The target is 5-carboxymethyl-2-hydroxymuconate isomerase from Chitinimonas.

Target sequence: MPHITLEYSDNLPDQPDFRALFAELHQALVSLGDVQVNDIKSRAIKLTDWYAGDGNPRHAFVHLKLYFINRRTDEFKRRALAVMQPIVAAHYATSLNERDCQLCFELVDIQGDYYAKIVSN

Starting nanobody, numbered sequentially along the chain: EVQLVESGGGLVQAGGSLRLSCAASGFTSEYYTDGWYRQAPGKQRVVVASINSLGIIRYANSVKGRFTISRDNAKNTVYLQMNSLKPEDTAVYYCARVYAYGNTVKISWGQGTQVTVSS

The predicted pose of the binder on its target:
Amino acid sequence: MPHITLEYSDNLPDQPDFRALFAELHQALVSLGDVQVNDIKSRAIKLTDWYAGDGNPRHAFVHLKLYFINRRTDEFKRRALAVMQPIVAAHYATSLNERDCQLCFELVDIQGDYYAKIVSN
Amino acid sequence: EVQLVESGGGLVQAGGSLRLSCAASGFTSEYYTDGWYRQAPGKQRVVVASINSLGIIRYANSVKGRFTISRDNAKNTVYLQMNSLKPEDTAVYYCARVYAYGNTVKISWGQGTQVTVSS
């Protein structure tokens, strides 16, 4: 834990290098303190079946969910969301310029007692 | 809002060097990403290099080893040192700052500066 899930509509002109994007996001989260880089897992999910607003083909979106174990302060959560936004937006700069594009960011608290991880030897 | 002013473009022979500057002013958030983009005639504007407020740097593969992005925080200025220039580097170069603004993200673009590399 943490986990990042980035879902995106398939009409975006940007095609980020997701390895570079996630490496940048992982370093940014570690910079906040009390985050170990090797605990973060990220994935991108391309959406082929989606509908946005009134269906205008210029509508596009990216939805990032950041999963954290609870017990973080509200200030930490706010900073975690804030540090990621410019990073992701820079990777989608053309999409933001040329489409009606929304980048949506959400932090999801996970109850630590209901999260389990098994690590290999 | 953030305002960006570019300078340093011009005509240079292949193999030469140029240094672009981008001075930023106005309010911005604690977190932002500065970048240099370029647009050749008939082509899409593409990222060349970026540096975020944490100091994390990224380069397009086509410029690695030749271009260096840097930032002077005291002057709120971002630089692009372009060495070993090639004719294919000819483009209008734009700086941009991407920053959080309320519950949204804004991109401020500079006016662009022409770089022309002759053979």
């Amino acid at each position: 834990m943490p986990h990042i899930t980035l879902e995106y509509s398939d009409n975006l002109p940007d095609q980020p290098d997701f390895r570079a994007l996630f490496a940048e996001l992982h370093q940014a989260l570690v910079s906040l303190g009390d985050v170990q880089v090797n605990d973060i897992k990220s994935r991108a999910i391309k959406l082929t079946d989606w509908y946005a607003g009134d269906g205008n083909p210029r509508h596009a979106f990216v939805h990032l969910k950041l999963y954290f174990i609870n017990r973080r302060t509200d200030e930490f959560k706010r900073r975690a969301l804030a540090v990621m936004q410019p990073i992701v937006a820079a990777h989608y700069a053309t999409s933001l310029n040329e489409r009606d594009c929304q980048l949506c960011f959400e932090l999801v608290d996970i109850q630590g007692d209901y999260y389990a991880k098994i690590v290999s030897n | 809002e953030v305002q960006l002013v570019e300078s340093g473009g011009g005509l240079v022979q292949a193999g030469g060097s140029l240094r672009l500057s981008c001075a930023a002013s106005g309010f911005t958030s604690e977190y932002y990403t500065d970048g240099w983009y370029r647009q050749a005639p008939g082509k899409q504007r593409v990222v060349v290099a970026s540096i975020n407020s944490l100091g994390i740097i990224r380069y397009a593969n086509s410029v690695k080893g030749r271009f260096t992005i840097s930032r002077d925080n005291a002057k709120n200025t971002v630089y692009l040192q372009m060495n070993s220039l090639k004719p294919e580097d000819t483009a209008v170069y734009y700086c941009a700052r991407v920053y959080a603004y309320g519950n949204t993200v804004k991109i401020s673009w500079g006016q662009g500066t022409q770089v022309t590399v002759s053979s």

All structures and outcomes here are computed, and none has been checked by experiment.

## Design 1: V105→T

What does V105→T, in the binder's CDR3 loop, do to the complex?

Result: It ranks about level with the starting sequence, which remains the baseline. Valine rests against target Q85, while the similarly sized threonine hydrogen-bonds to it, and binder T33 gains contact with target P86. Either kind of contact with Q85 seems acceptable.

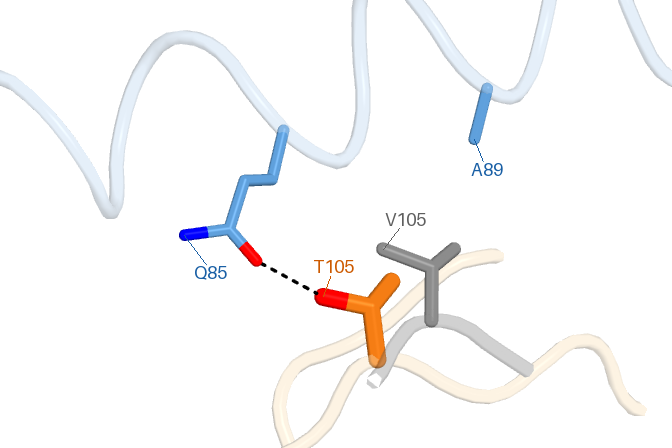
V105→T is shown with the old side chain in gray, the new one in orange, and target Q85 and A89 in blue. In every panel, a dashed line is a polar contact in that particular model; the text follows the consensus of the predictions, so the two can differ.

## Design 2: E30→Y

How does the binder fare with E30→Y in CDR1?

Result: The prediction is essentially unchanged, and the baseline stays. Neither glutamate nor tyrosine holds a lasting contact with the target here, which may be why the swap matters so little.

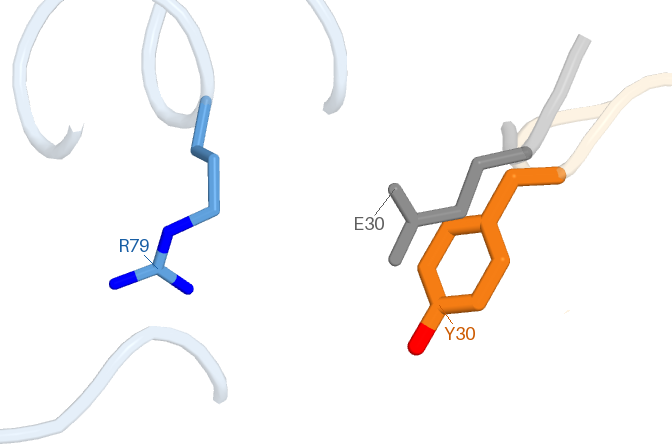
E30→Y is shown with target R79.

## Design 3: Y31→E

What happens when Y31→E puts an acid in place of a CDR1 ring?

Result: The modelled interface deteriorates, so tyrosine stays. Y31 lies against target A82 and V83, whereas glutamate reaches only A82. A charged group probably suits this nonpolar patch poorly, and a new salt bridge from binder R58 to target E24 does not compensate.

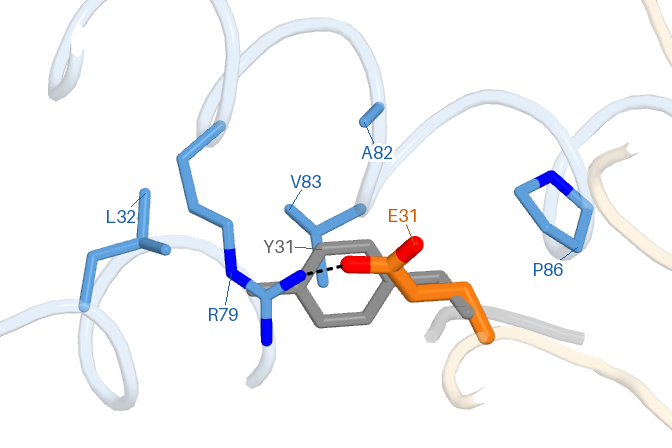
Y31→E is shown among target R79, A82 and V83.

## Design 4: I56→L

Does moving a side-chain branch with I56→L in CDR2 matter?

Result: The design scores on a par with the baseline and is not carried forward. Both isomers touch target E24 and Q27, so they appear to fill the same role. Binder R58 gains a hydrogen bond to target H91 without evident benefit.

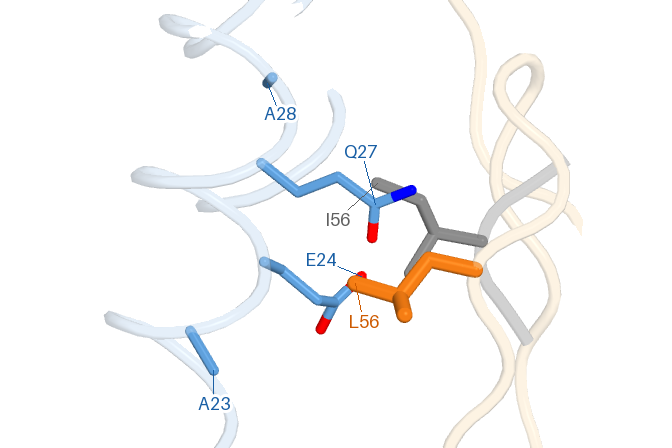
I56→L appears beside target E24, Q27 and A28.

## Design 5: A100→L

What follows from enlarging a CDR3 side chain with A100→L?

Result: The mutation is predicted to stabilize the complex and joins the baseline. Alanine only grazes target P86, but leucine spans A82, Q85 and P86, plausibly burying more of that helix. Elsewhere, binder R58 gains a salt bridge to target E24 and a hydrogen bond to target H91.

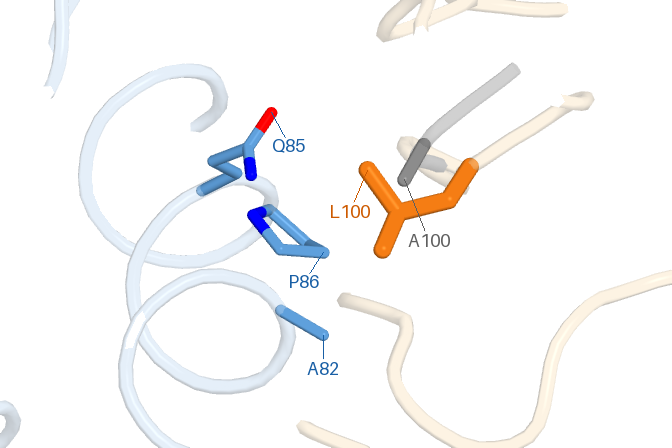
A100→L is shown with target A82, Q85 and P86.

## Design 6: E30→D

E30→D shortens a CDR1 side chain but keeps its charge; how does it rank?

Result: It ranks lower and is dropped. In the current baseline, binder E30 forms a salt bridge with target R79, and binder Y31 hydrogen-bonds to the same arginine. Both links disappear with aspartate, though that alone does not establish the cause of the decline.

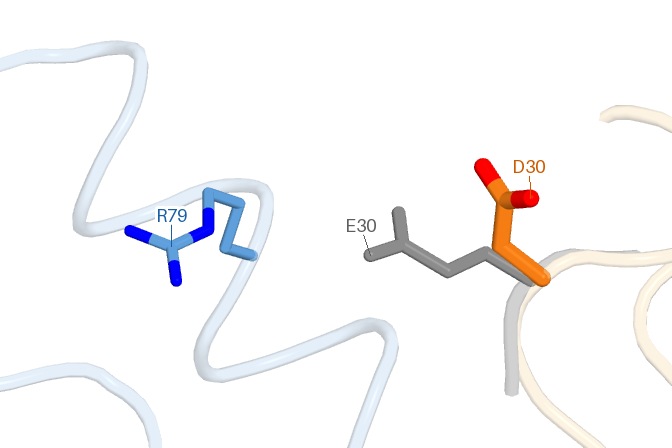
E30→D appears with target R79.

## Design 7: Y31→I

What is the effect of Y31→I, a branched nonpolar replacement in CDR1?

Result: This design is expected to be a much weaker binder, and Y31 stays. Isoleucine touches target A82 and P86 but gives up V83 and the hydrogen bond to R79. Binder L100 also loses target P86, and binder R58 loses target H91. Nonpolar character alone seems insufficient at position 31.

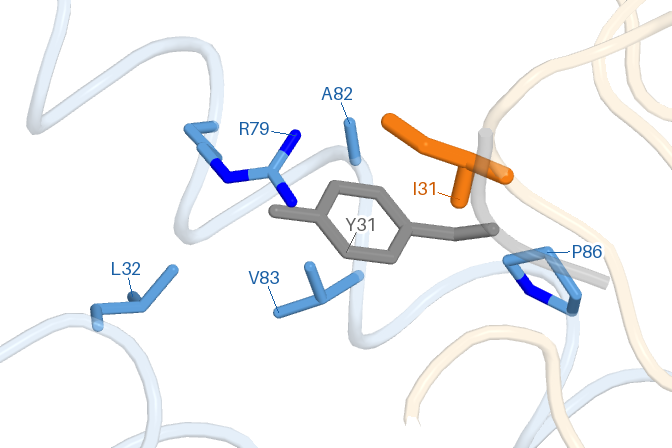
Y31→I is shown among target R79, A82, V83 and P86.

## Design 8: N52→K

How does adding a positive charge to CDR2 with N52→K play out?

Result: It scores below the baseline and is set aside. Asparagine hydrogen-bonds to target E24, while lysine forms a salt bridge with it and touches target I87. Binder T33 and L54 gain contacts too, although binder R58 loses its hydrogen bond to target H91. Fitting a long, charged chain here may cost more than the added contacts return.

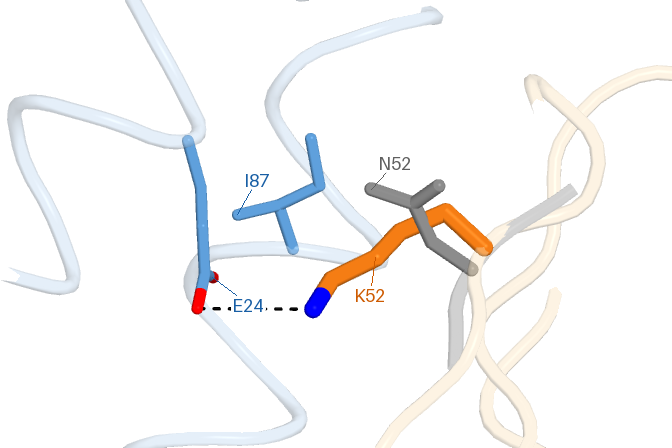
N52→K appears beside target E24 and I87.

## Design 9: V98→R

What does the complex make of V98→R in CDR3?

Result: The modelled interface deteriorates sharply, so valine is retained. V98 sits against target P86, A89 and A90, and arginine loses P86. In the binder framework, Y37 loses target A90 and A93, and R45 loses its backbone hydrogen bond to target T94. A bulky charge on this nonpolar patch probably disturbs the wider fit.

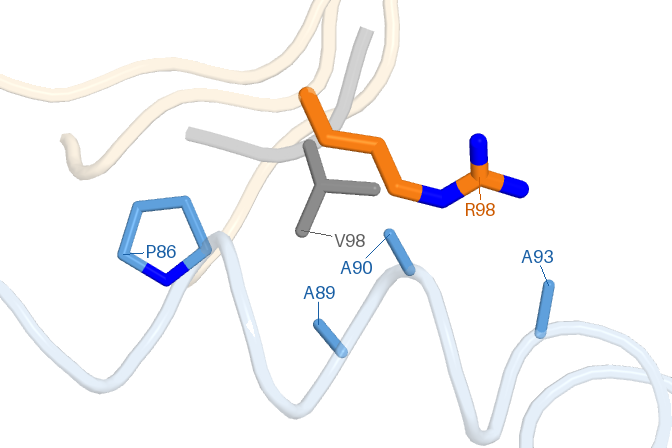
V98→R is shown with target P86, A89, A90 and A93.

## Design 10: R58→S

What happens when R58→S places a small polar residue in CDR2?

Result: The design ranks higher and becomes the baseline, with L100 retained. Arginine's salt bridge to target E24 and contacts with target H91 give way to a serine that touches and hydrogen-bonds to E24. Binder N52 loses its own bond to E24, while binder T33 and I56 gain target P86 and A28, respectively. The smaller residue may let its neighbours settle closer.

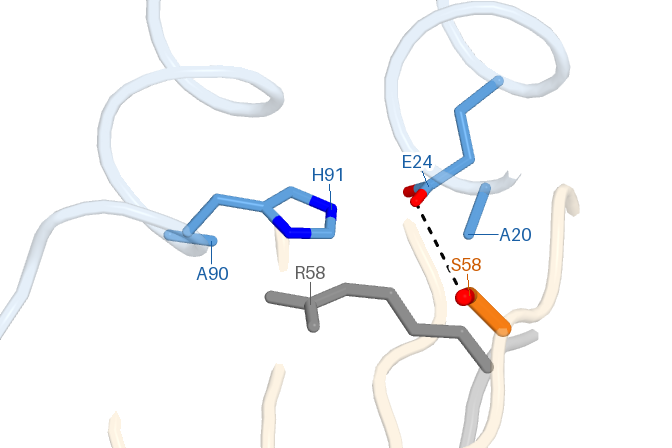
R58→S appears among target A20, E24, A90 and H91.

## Design 11: I56→V

Does trimming one carbon from CDR2 with I56→V make a difference?

Result: The mutation is predicted to destabilize the complex and is not kept. Valine still meets target E24 and Q27 but no longer touches A28. Since leucine is tolerated in design 4, size seems to matter more than branching.

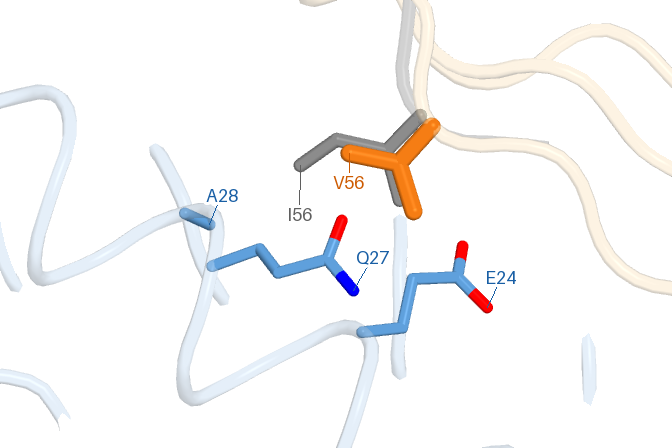
I56→V is shown beside target E24, Q27 and A28.

## Design 12: Y32→F

What comes of removing a CDR1 hydroxyl with Y32→F?

Result: The ranking hardly moves, and the baseline stands. Either ring only brushes target P86, suggesting that the hydroxyl contributes little to the interface.

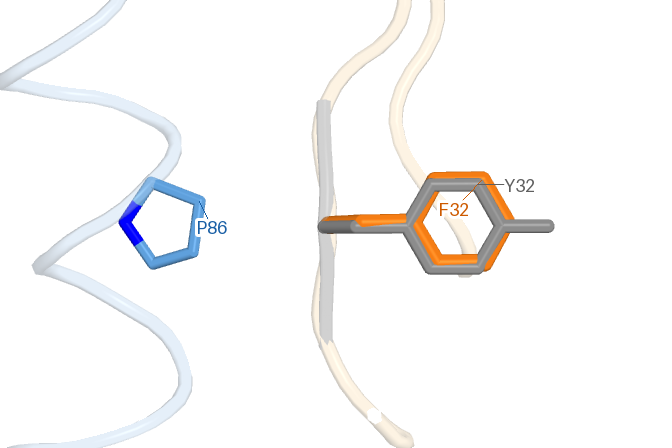
Y32→F appears with target P86.

## Design 13: Y31→I

How does Y31→I in CDR1 fare now that the binder carries S58?

Result: It scores far below the baseline and is again dropped. Isoleucine keeps target A82 but trades R79 and V83 for P86, and binder E30 loses its salt bridge to R79. The repeat suggests that this branched shape cannot stand in for the longer, flat ring.

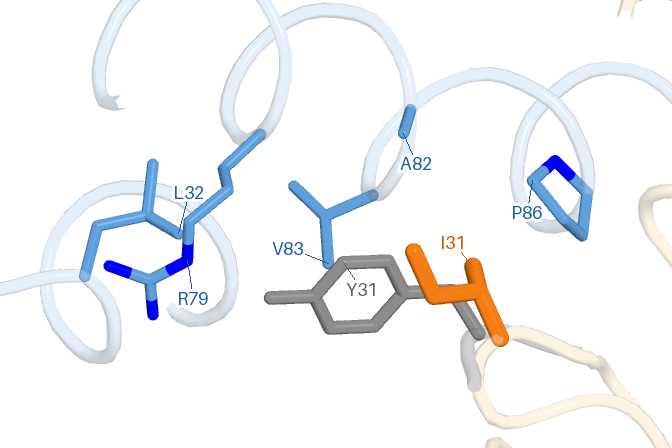
Y31→I is drawn with target R79, A82, V83 and P86.

## Design 14: T33→K

What does a long, charged side chain do in CDR1, as in T33→K?

Result: A much weaker binder is expected, so T33 stays. Lysine keeps threonine's contacts with target P86 and A90 and adds a salt bridge to target E24. However, binder S58 loses E24, and binder W109 loses target A93. Lysine may crowd the site and displace serine from their shared partner.

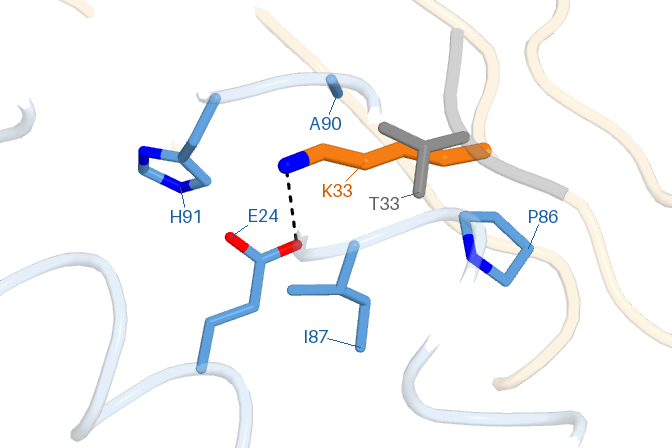
T33→K is shown among target E24, P86 and A90.

## Design 15: E30→Y

Where does E30→Y in CDR1 rank against the present baseline?

Result: The two are roughly tied, and E30 is retained. Tyrosine finds no stable partner, the links from binder E30 and Y31 to target R79 vanish, and binder L54 loses target A28. The R79 links thus look dispensable, so the contacts do not explain the decline with aspartate in design 6.

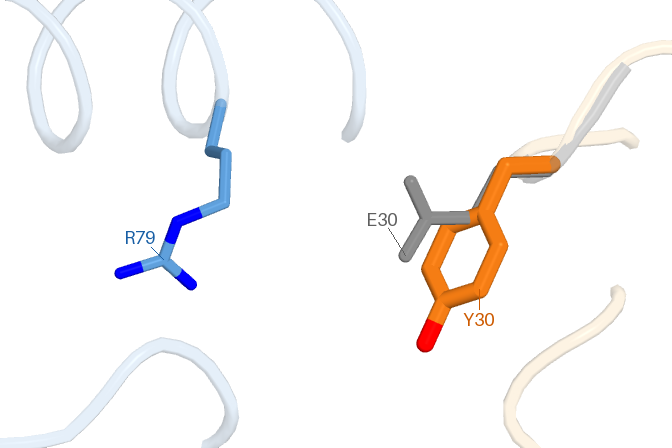
E30→Y is drawn with target R79.

## Design 16: Y32→N

How does Y32→N, exchanging a CDR1 ring for a small amide, turn out?

Result: It ranks lower, leaving the baseline in place. Asparagine, like tyrosine, makes only glancing contact with target P86. Binder E30 loses its salt bridge to target R79, but design 15 tolerates that loss. The ring may instead support the loop's shape, which would also fit the result for phenylalanine.

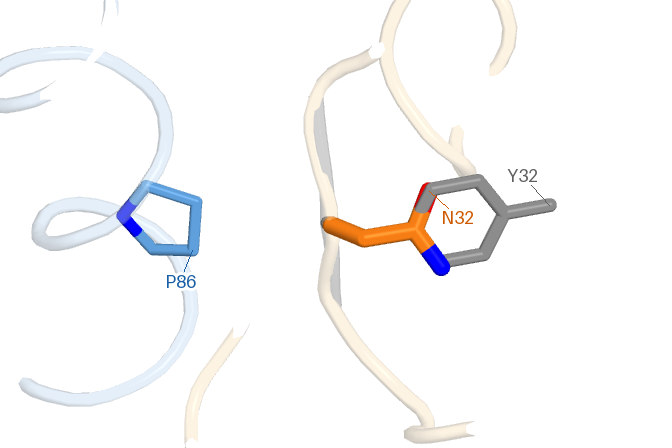
Y32→N is shown with target P86.

## Design 17: Y31→F

What happens when Y31→F keeps this CDR1 ring but removes its hydroxyl?

Result: The modelled interface holds about steady, and the baseline keeps tyrosine. Phenylalanine preserves the contacts with target A82 and V83 and leans against R79 without the hydrogen bond. Set beside glutamate and isoleucine, this points to the ring as the important feature.

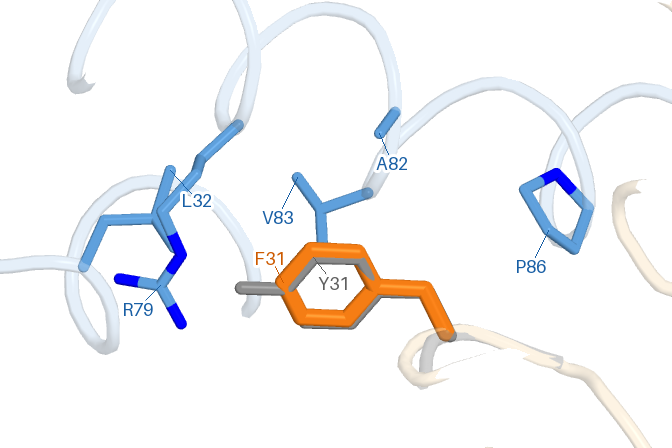
Y31→F appears among target R79, A82 and V83.

## What this target wants

The best design carries A100→L and R58→S, and it ranks far above the start, with a confidently predicted interface.

Final sequence: EVQLVESGGGLVQAGGSLRLSCAASGFTSEYYTDGWYRQAPGKQRVVVASINSLGIISYANSVKGRFTISRDNAKNTVYLQMNSLKPEDTAVYYCARVYLYGNTVKISWGQGTQVTVSS

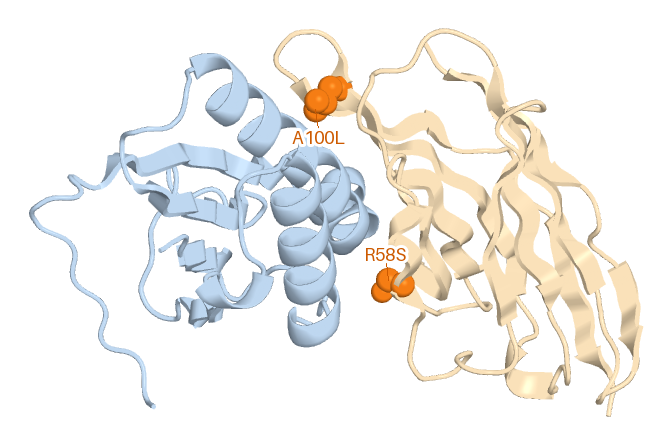
The final complex is shown with the target in pale blue, the binder in pale orange, and the side chains that differ from the start as orange spheres.

The predictions favor nonpolar coverage of the target's helical surface from A82 to A93. On the binder, that means an aromatic ring at 31, compact residues such as T33 and V98, and leucine's reach at 100. Binder Y37, I107 and W109 extend the coverage around target A93, while framework Q44 and R45 add hydrogen bonds. Around target E24 to A28, the models prefer isoleucine over valine at binder position 56 and a small, polar serine at 58. A ring is also favored at binder position 32, despite little direct contact.

The predictions argue against removing the binder's rings at 31 or 32, placing aspartate at 30, or introducing long, positive side chains at 33, 52 or 98. A salt bridge to target E24 is no guarantee of progress: both lysine designs form one and rank lower, while R58→S gives one up and ranks higher.